# Substitutions in a nanobody against a bacterial heme-binding protein

The target is a heme-binding protein from bacteria, with this sequence: MKTKQVITLDDAKRVAAAARAEAAGNHWDVVIAIVDEGGHLKYFEREDAMIGSIEVAIAKAKSALLFRRPSKLWEDKVVAGNSGCLSMPGVLATEGGLPLIIGDDVVGAIGVSGVKSSEDGQVAAAGAKAL

Its site combines a hydrophobic strand with neighbouring helices and loops rich in charged side chains.

The binder is a 125-residue nanobody that starts as: QVQLVESGGGLVQTGGSLRLSCAASGRTFRRYAYGWFRQAPGKEREFVSSIDQRFDLTFYANSVKGRFTISRDNAKNTVYLQMNSLKAEDTAVYYCAAADPYNMGFEDPEAMEYWGQGTQVTVSS

Predicted starting complex, target first:
Amino acid sequence: MKTKQVITLDDAKRVAAAARAEAAGNHWDVVIAIVDEGGHLKYFEREDAMIGSIEVAIAKAKSALLFRRPSKLWEDKVVAGNSGCLSMPGVLATEGGLPLIIGDDVVGAIGVSGVKSSEDGQVAAAGAKAL
Amino acid sequence: QVQLVESGGGLVQTGGSLRLSCAASGRTFRRYAYGWFRQAPGKEREFVSSIDQRFDLTFYANSVKGRFTISRDNAKNTVYLQMNSLKAEDTAVYYCAAADPYNMGFEDPEAMEYWGQGTQVTVSS
Repeated sequence: MKTKQVITLDDAKRVAAAARAEAAGNHWDVVIAIVDEGGHLKYFEREDAMIGSIEVAIAKAKSALLFRRPSKLWEDKVVAGNSGCLSMPGVLATEGGLPLIIGDDVVGAIGVSGVKSSEDGQVAAAGAKAL
Repeated sequence: QVQLVESGGGLVQTGGSLRLSCAASGRTFRRYAYGWFRQAPGKEREFVSSIDQRFDLTFYANSVKGRFTISRDNAKNTVYLQMNSLKAEDTAVYYCAAADPYNMGFEDPEAMEYWGQGTQVTVSS
């Protein structure tokens, strides 16, 4: 059997606080969602972001966790004309989802939605760096 | 912080091979993505190759694909660039660079946070 690190609520709060600070500094209204190592919602916040961003942010986080890769990589494949990845269950091919990594372990993921996908990604990266 | 020290540059004939090394100091070698960039006289610094183990990614400039291979040795905290089939246009100062992979700028010199001093590669006829 293997042992693994798991994200705590305090870890998720720290990640979310850094992401929120980045969004606030740019006057962006976003949803911030963090999932645990099983893909279950660990933390969620939304102030004034549009309601359509709720499920998108959660789906970006789940996509990054499922595939252990930023959701931007799928967006880049689609933009390059390779849309076959859209048929894979759980892919969300829009930037804003990032794995949360400690050492070699993916301990969760963050998903951000509410502004342009590159701006969602910037907010997500600020959060992920704070882990 | 990360300090980067390149080595392995030198003079080599066209068609030859050379292996560059980038020794990274610091306790967090495995947290960073690493890249090789080069600058010929009178030209801007250009992307050559990059590697990231956290996302399991490698990237190559089109001009070096199939000839250059980037790799890493975690036990030695070292990144390598194996350069085969060298051409005159490969002549440049080669720089090692590192960035947090969450920056996602694996090919962008402006996304790099730390730079080495560079090592000269000269390819002669």

All structures and binding effects described here come from computation, and none has been measured. Residues are numbered sequentially along each chain, without an antibody numbering scheme. Every substitution is in the binder, and each trial is compared with the template, the best design so far.

## Leu57→Ala

Leu57, in CDR2, rests against the target's Leu73. Could Leu57→Ala weaken the interaction?

Yes, it likely does, and the starting design remains the template. The variant cannot be placed reliably on the target, but alanine is probably too short to preserve the hydrophobic contact.

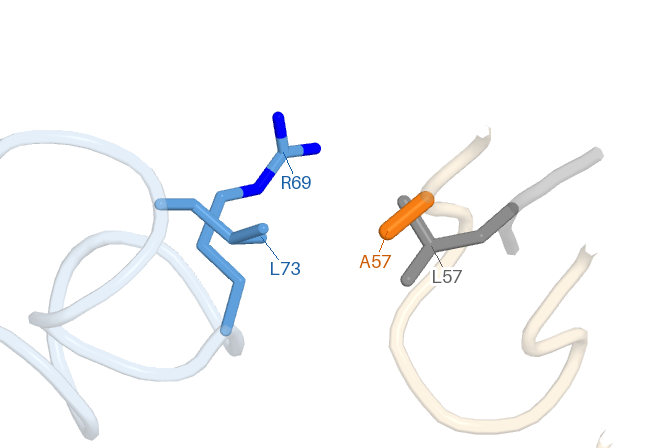
Leu57→Ala is shown with the old side chain in gray, the new one in orange, and target Arg69 and Leu73 in blue. Dashes in these pictures mark polar contacts in a single prediction; the text counts only contacts that most of the models share.

## Pro101→Ala

The binder's Pro101, in CDR3, has no steady contact with the target. Does Pro101→Ala affect binding?

It seems to: predicted binding improves, and this variant becomes the template. Alanine makes no steady contact either, and the binder's Arg54 loses a hydrogen bond to the backbone of target Ile101, so the contacts do not explain the gain. Removing proline's rigid ring may let the loop settle more comfortably.

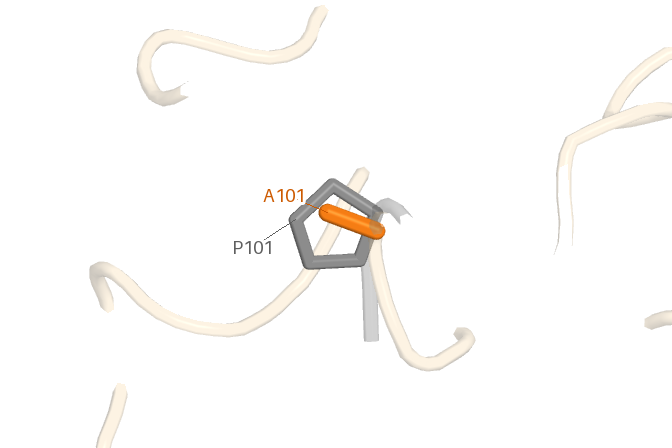
Pro101→Ala is shown with no target residue near enough to draw.

## Arg31→Tyr/Arg54→Lys/Asp100→Glu/Met104→Leu

Arg31 in CDR1 has no steady partner, while Arg54 in CDR2 touches target Ile101. In CDR3, Asp100 meets target Lys129, and Met104 lies against target Pro70 and Lys72. What is the net effect of making them tyrosine, lysine, glutamate and leucine, respectively?

A large net loss of binding is predicted, so the template stays. No dependable bound structure emerges. Three substitutions preserve general chemistry, which suggests that shape may matter, but none of the four can be singled out.

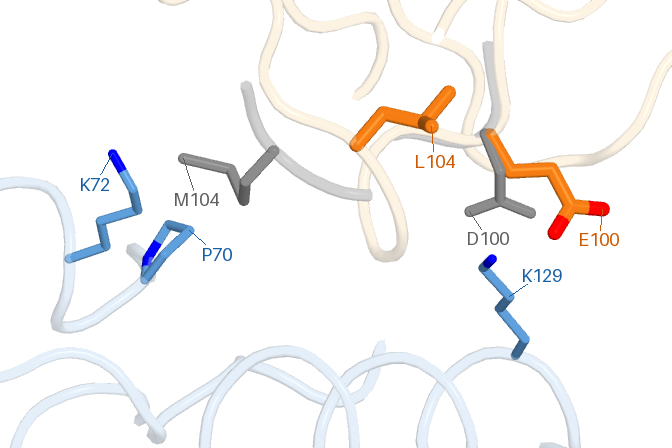
Met104→Leu and Asp100→Glu are laid onto the template's pose beside target Pro70, Lys72 and Lys129.

## Phe55→Ile/Leu57→Tyr/Asp100→Glu/Tyr102→Phe

Phe55 in CDR2 covers target Pro70, Pro99 and Ile101, while Leu57 and Asp100 meet target Leu73 and Lys129. Tyr102 in CDR3 nestles among target Leu98, Ala125, Ala128 and Lys129, and hydrogen-bonds to the target backbone at Pro99 and Ile101. Does this variant bind more tightly or more loosely?

Far more loosely, by prediction, and it is set aside. Its contacts are uncertain. Phenylalanine lacks tyrosine's hydrogen-bonding hydroxyl, a plausible cost, although the other substitutions may contribute.

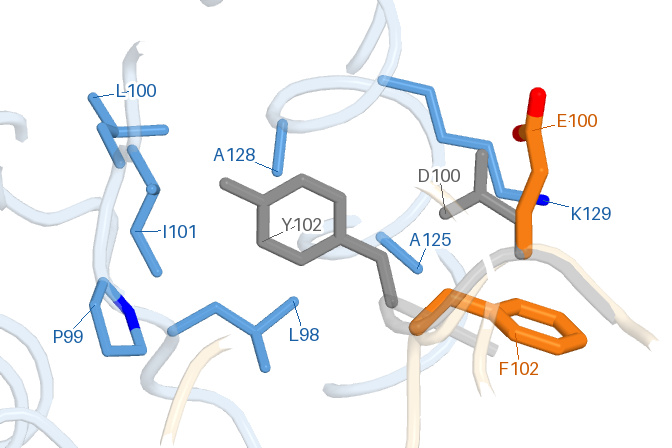
Tyr102→Phe and Asp100→Glu are overlaid on the template's pose near target Leu98, Pro99, Ile101 and Lys129.

## Phe55→Ile

Could Phe55→Ile alone, which removes the ring lying on target Pro70, Pro99 and Ile101, weaken the interaction?

Yes, weaker binding is expected, and Phe55 is kept. The variant has no trustworthy placement, but a flat aromatic ring probably fits against the prolines better than branched isoleucine does. The loss is smaller than in the previous trial, suggesting that the other substitutions there add harm.

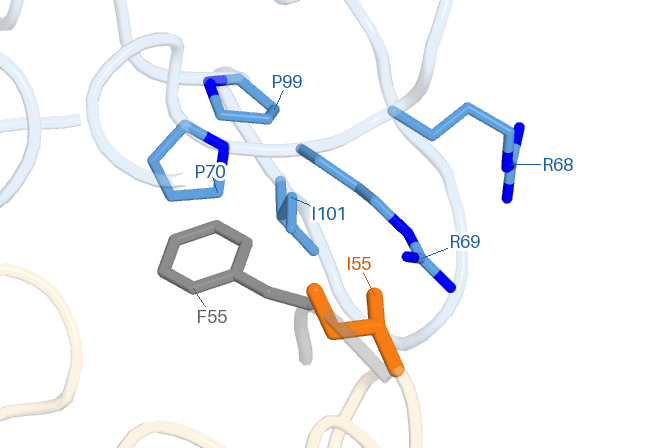
Phe55→Ile is laid onto the template's pose beside target Pro70, Pro99 and Ile101.

## Arg30→Asn/Arg54→Tyr/Phe55→Lys/Asn103→Tyr

Arg30 in CDR1 forms a salt bridge with target Asp104, Arg54 and Phe55 share target Ile101, and Asn103 in CDR3 hydrogen-bonds to target Lys129. Does replacing all four affect binding?

It appears to: computed binding weakens greatly, and the template is unchanged. The bound arrangement is unresolved. Asparagine cannot keep the salt bridge, and lysine would bring charge to a hydrophobic patch, so either could contribute.

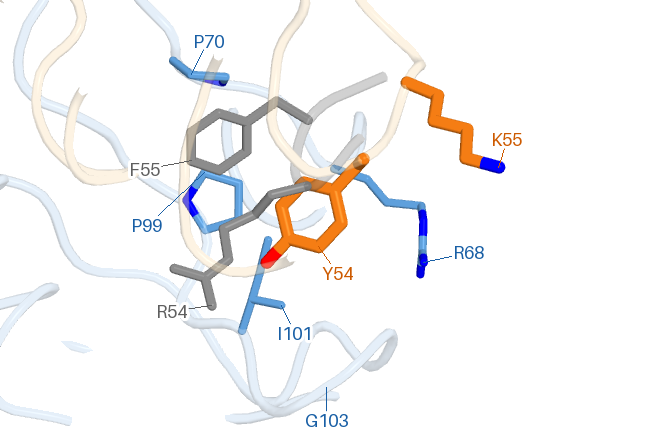
Phe55→Lys and Arg54→Tyr are superimposed on the template's pose near target Arg68, Pro70, Pro99 and Ile101.

## Phe55→Tyr/Asp56→Val/Asp100→Glu/Asn103→Val

Phe55 sits on the target's proline patch, and neighbouring Asp56 forms a salt bridge with target Arg69. Asp100 and Asn103 both contact target Lys129. What is the net effect of these substitutions?

The prediction is a large net loss, with no credible pose, and none is retained. The valines cannot supply the side-chain polar bonds, and the added hydroxyl may suit the patch poorly, but these effects cannot be separated.

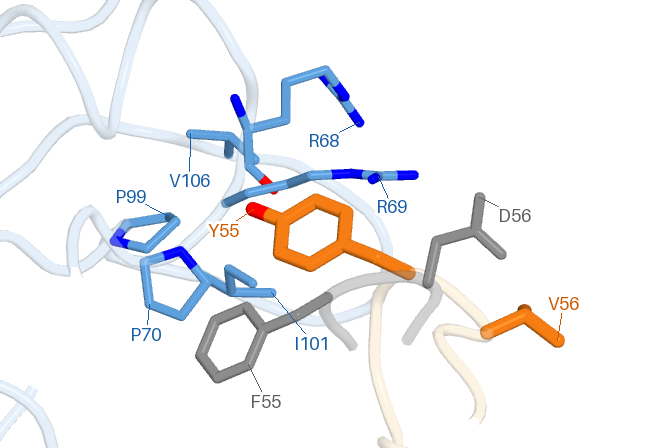
Phe55→Tyr and Asp56→Val are laid onto the template's pose beside target Arg69, Pro70, Pro99 and Ile101.

## Arg54→Leu/Met104→Ser

Arg54 leans on target Ile101, and Met104 on target Pro70 and Lys72. Does Arg54→Leu/Met104→Ser bind more tightly or more loosely than the template?

More tightly, as modelled, and both substitutions are carried forward. Leu54 keeps the contact with target Ile101. Ser104 gives up target Pro70, still touches Lys72, and gains a hydrogen bond to target Glu95. That bond could explain the gain, as could a wholly nonpolar partner for the isoleucine.

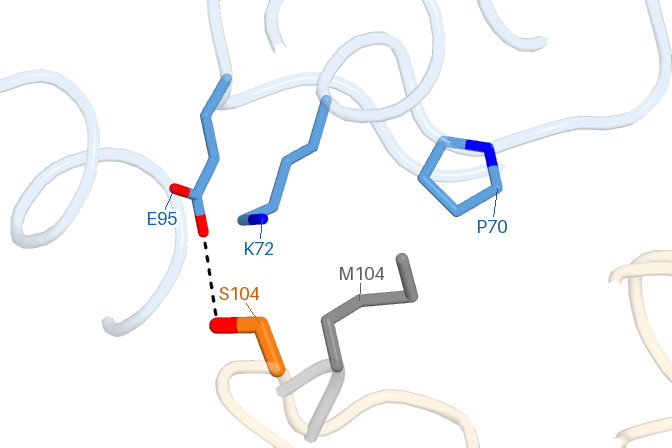
Met104→Ser is shown with target Pro70, Lys72 and Glu95.

## Gln53→Leu/Leu57→Ile/Thr58→Ile/Glu107→Arg

Leu57 now touches target Arg69 and Leu73, whereas Gln53 and Thr58 in CDR2 and Glu107 in CDR3 have no steady partners. Could these four substitutions weaken the interaction?

That is unlikely; they are predicted to strengthen it, and all join the template. Ile57 keeps both contacts, while Leu53 and Ile58 make no lasting ones. Arg107 forms a salt bridge with target Asp76, though it also approaches the positive charge of target Lys72. The bridge may outweigh that repulsion, but its contribution is not isolated.

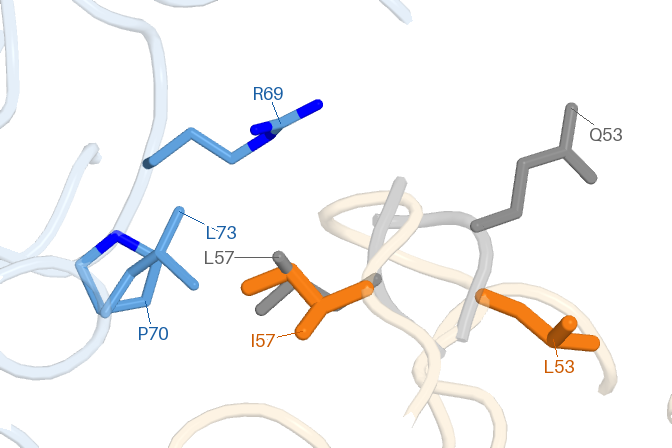
Leu57→Ile and Gln53→Leu are shown with target Arg69, Pro70 and Leu73.

## Arg30→Ile/Phe59→Arg/Asn103→Ala/Ser104→Arg

Arg30 pairs with target Asp104, and Phe59 in CDR2 grazes target Asp76. Asn103 bonds to target Lys129, while Ser104 contacts target Lys72 and Glu95. Does this combination affect binding?

It seems to: modelled binding falls sharply, and the template stands. Arg59 gains a salt bridge with target Asp76, and Arg104 forms one with target Glu95 while touching target Ser118. However, Ile30 and Ala103 lose their partners. The new bridges apparently cannot make up for those losses, or the bulky arginines carry costs of their own.

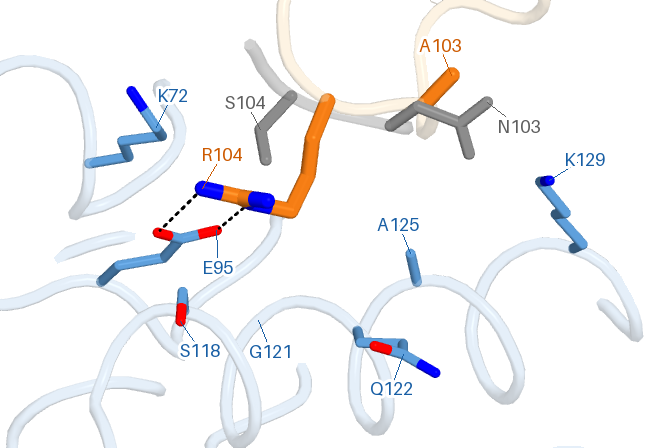
Ser104→Arg and Asn103→Ala are shown with target Lys72, Glu95, Ser118 and Lys129.

## Met112→Leu

Met112, in CDR3, makes no consistent contact with the target. What is the net effect of Met112→Leu?

A net loss of binding is computed, so methionine stays. Leucine has no steady partner either, leaving the result unexplained by contacts. Methionine may help support the loop's shape.

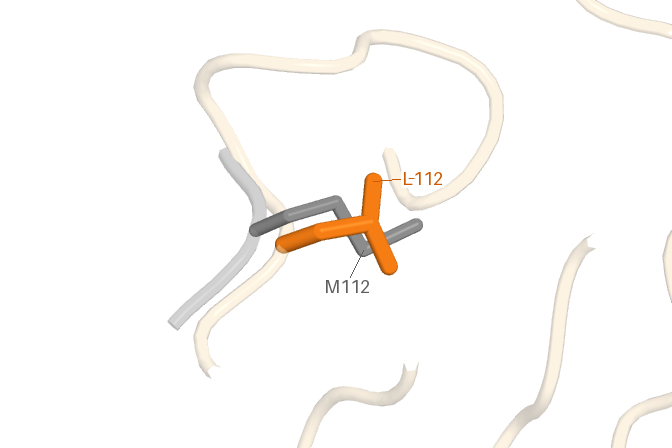
Met112→Leu is shown with no target residue within drawing range.

## Phe55→Leu/Tyr102→Leu

Phe55 covers the proline patch and now makes a backbone hydrogen bond to target Arg69. Tyr102 lies between the target's strand and helix, bonding to the backbone of Pro99 and Ile101. With leucine at both positions, is binding tighter or looser?

Much looser, according to the prediction, and both rings are kept. No reliable complex is obtained. Hydrophobicity alone seems insufficient, since leucine offers neither a flat face nor a hydroxyl.

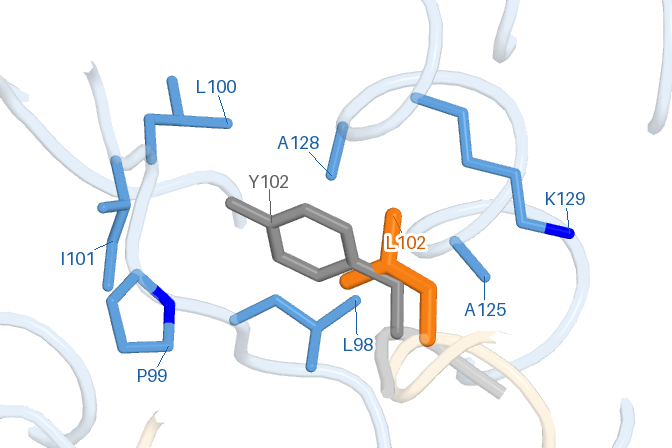
Tyr102→Leu is overlaid on the template's pose among target Leu98, Pro99, Ile101, Ala125, Ala128 and Lys129.

## Leu54→Phe/Ile57→Lys/Phe59→Tyr/Asp100→Pro

Leu54 touches target Ile101, Ile57 meets target Arg69 and Leu73, Phe59 brushes target Asp76, and Asp100 rests on target Lys129. Could this set weaken the interaction?

Yes, it likely weakens it greatly, and the template is retained. The new contacts cannot be established. Lysine might be repelled by target Arg69, and proline might distort CDR3, though neither is tested alone.

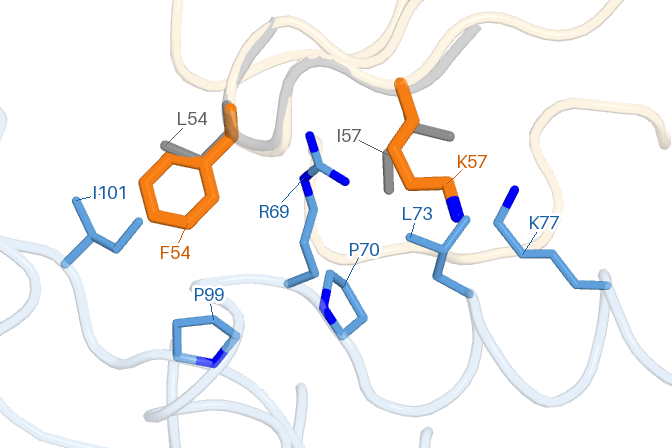
Leu54→Phe and Ile57→Lys are laid onto the template's pose near target Arg69, Leu73 and Ile101.

## Asp56→Asn

In this template, Asp56 makes only glancing contact with target Arg69. Does Asp56→Asn affect binding?

It doesn't appear to: predicted binding is about the same, and the template keeps aspartate. Asparagine touches the arginine just as lightly, suggesting that the negative charge contributes little here.

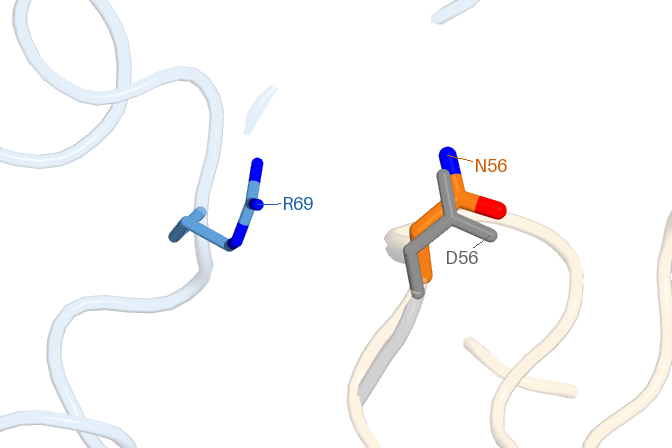
Asp56→Asn is shown with target Arg69.

## Leu54→Ile/Phe59→Trp/Asp100→Thr/Arg107→Ser

Leu54 and Asp100 lie against target Ile101 and Lys129. Phe59 skims target Asp76, with which Arg107 forms its salt bridge. What is the net effect of replacing these four?

A large net loss is predicted, and the variant is dropped. The binder adopts a different pose, in which Thr100 hydrogen-bonds to target Arg68 and Arg69. Ile54 only grazes that same Arg69, and Trp59 and Ser107 have no steady partners. The new bonds probably compensate poorly for the original fit.

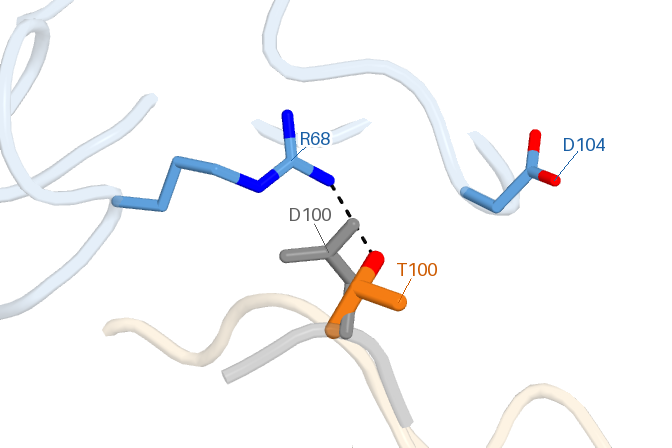
Asp100→Thr is shown with the template laid onto the new pose, beside target Arg68 and Asp104.

## The resulting design

The best design carries Gln53→Leu/Arg54→Leu/Leu57→Ile/Thr58→Ile/Pro101→Ala/Met104→Ser/Glu107→Arg. It is predicted to bind far better than the starting design, with moderate confidence in the modelled interface.

Its sequence is: QVQLVESGGGLVQTGGSLRLSCAASGRTFRRYAYGWFRQAPGKEREFVSSIDLLFDIIFYANSVKGRFTISRDNAKNTVYLQMNSLKAEDTAVYYCAAADAYNSGFRDPEAMEYWGQGTQVTVSS

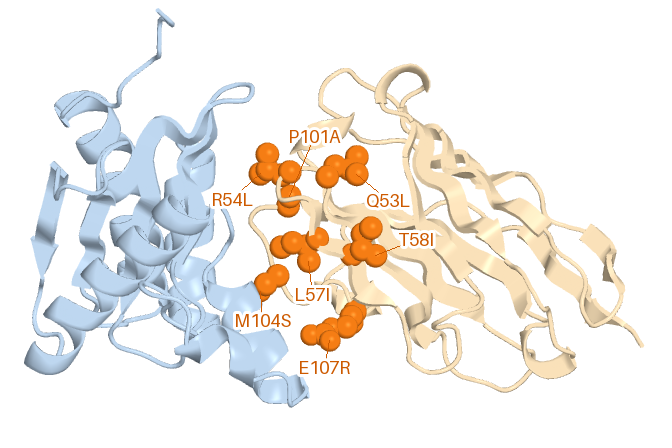
The whole complex is shown with the target in pale blue, the binder in pale orange, and side chains that differ from the start as orange spheres.

## What does this target want from a binder?

The predictions favor an aromatic core: Phe55 over target Pro70, Pro99 and Ile101, and Tyr102 between strand and helix, hydrogen-bonded to the target backbone. Of the two, only Phe55 is tested alone. Beside them, they favor aliphatic side chains, with Leu54 on target Ile101 and leucine or isoleucine at binder position 57 on target Leu73.

Around this core, the favored design pairs Arg30 with target Asp104, Asp100 and Asn103 with target Lys129, small polar Ser104 with target Glu95, and Arg107 with target Asp76. Evidence for these pairings comes from combined substitutions. The binder's Ala101 and Met112 are preferred despite lacking steady contacts, while its position 56 accepts aspartate or asparagine.

The predictions discourage shortening binder position 57 to alanine, exchanging the core rings for aliphatic side chains, putting lysine on the hydrophobic contacts, and trading established polar partners for new salt bridges elsewhere.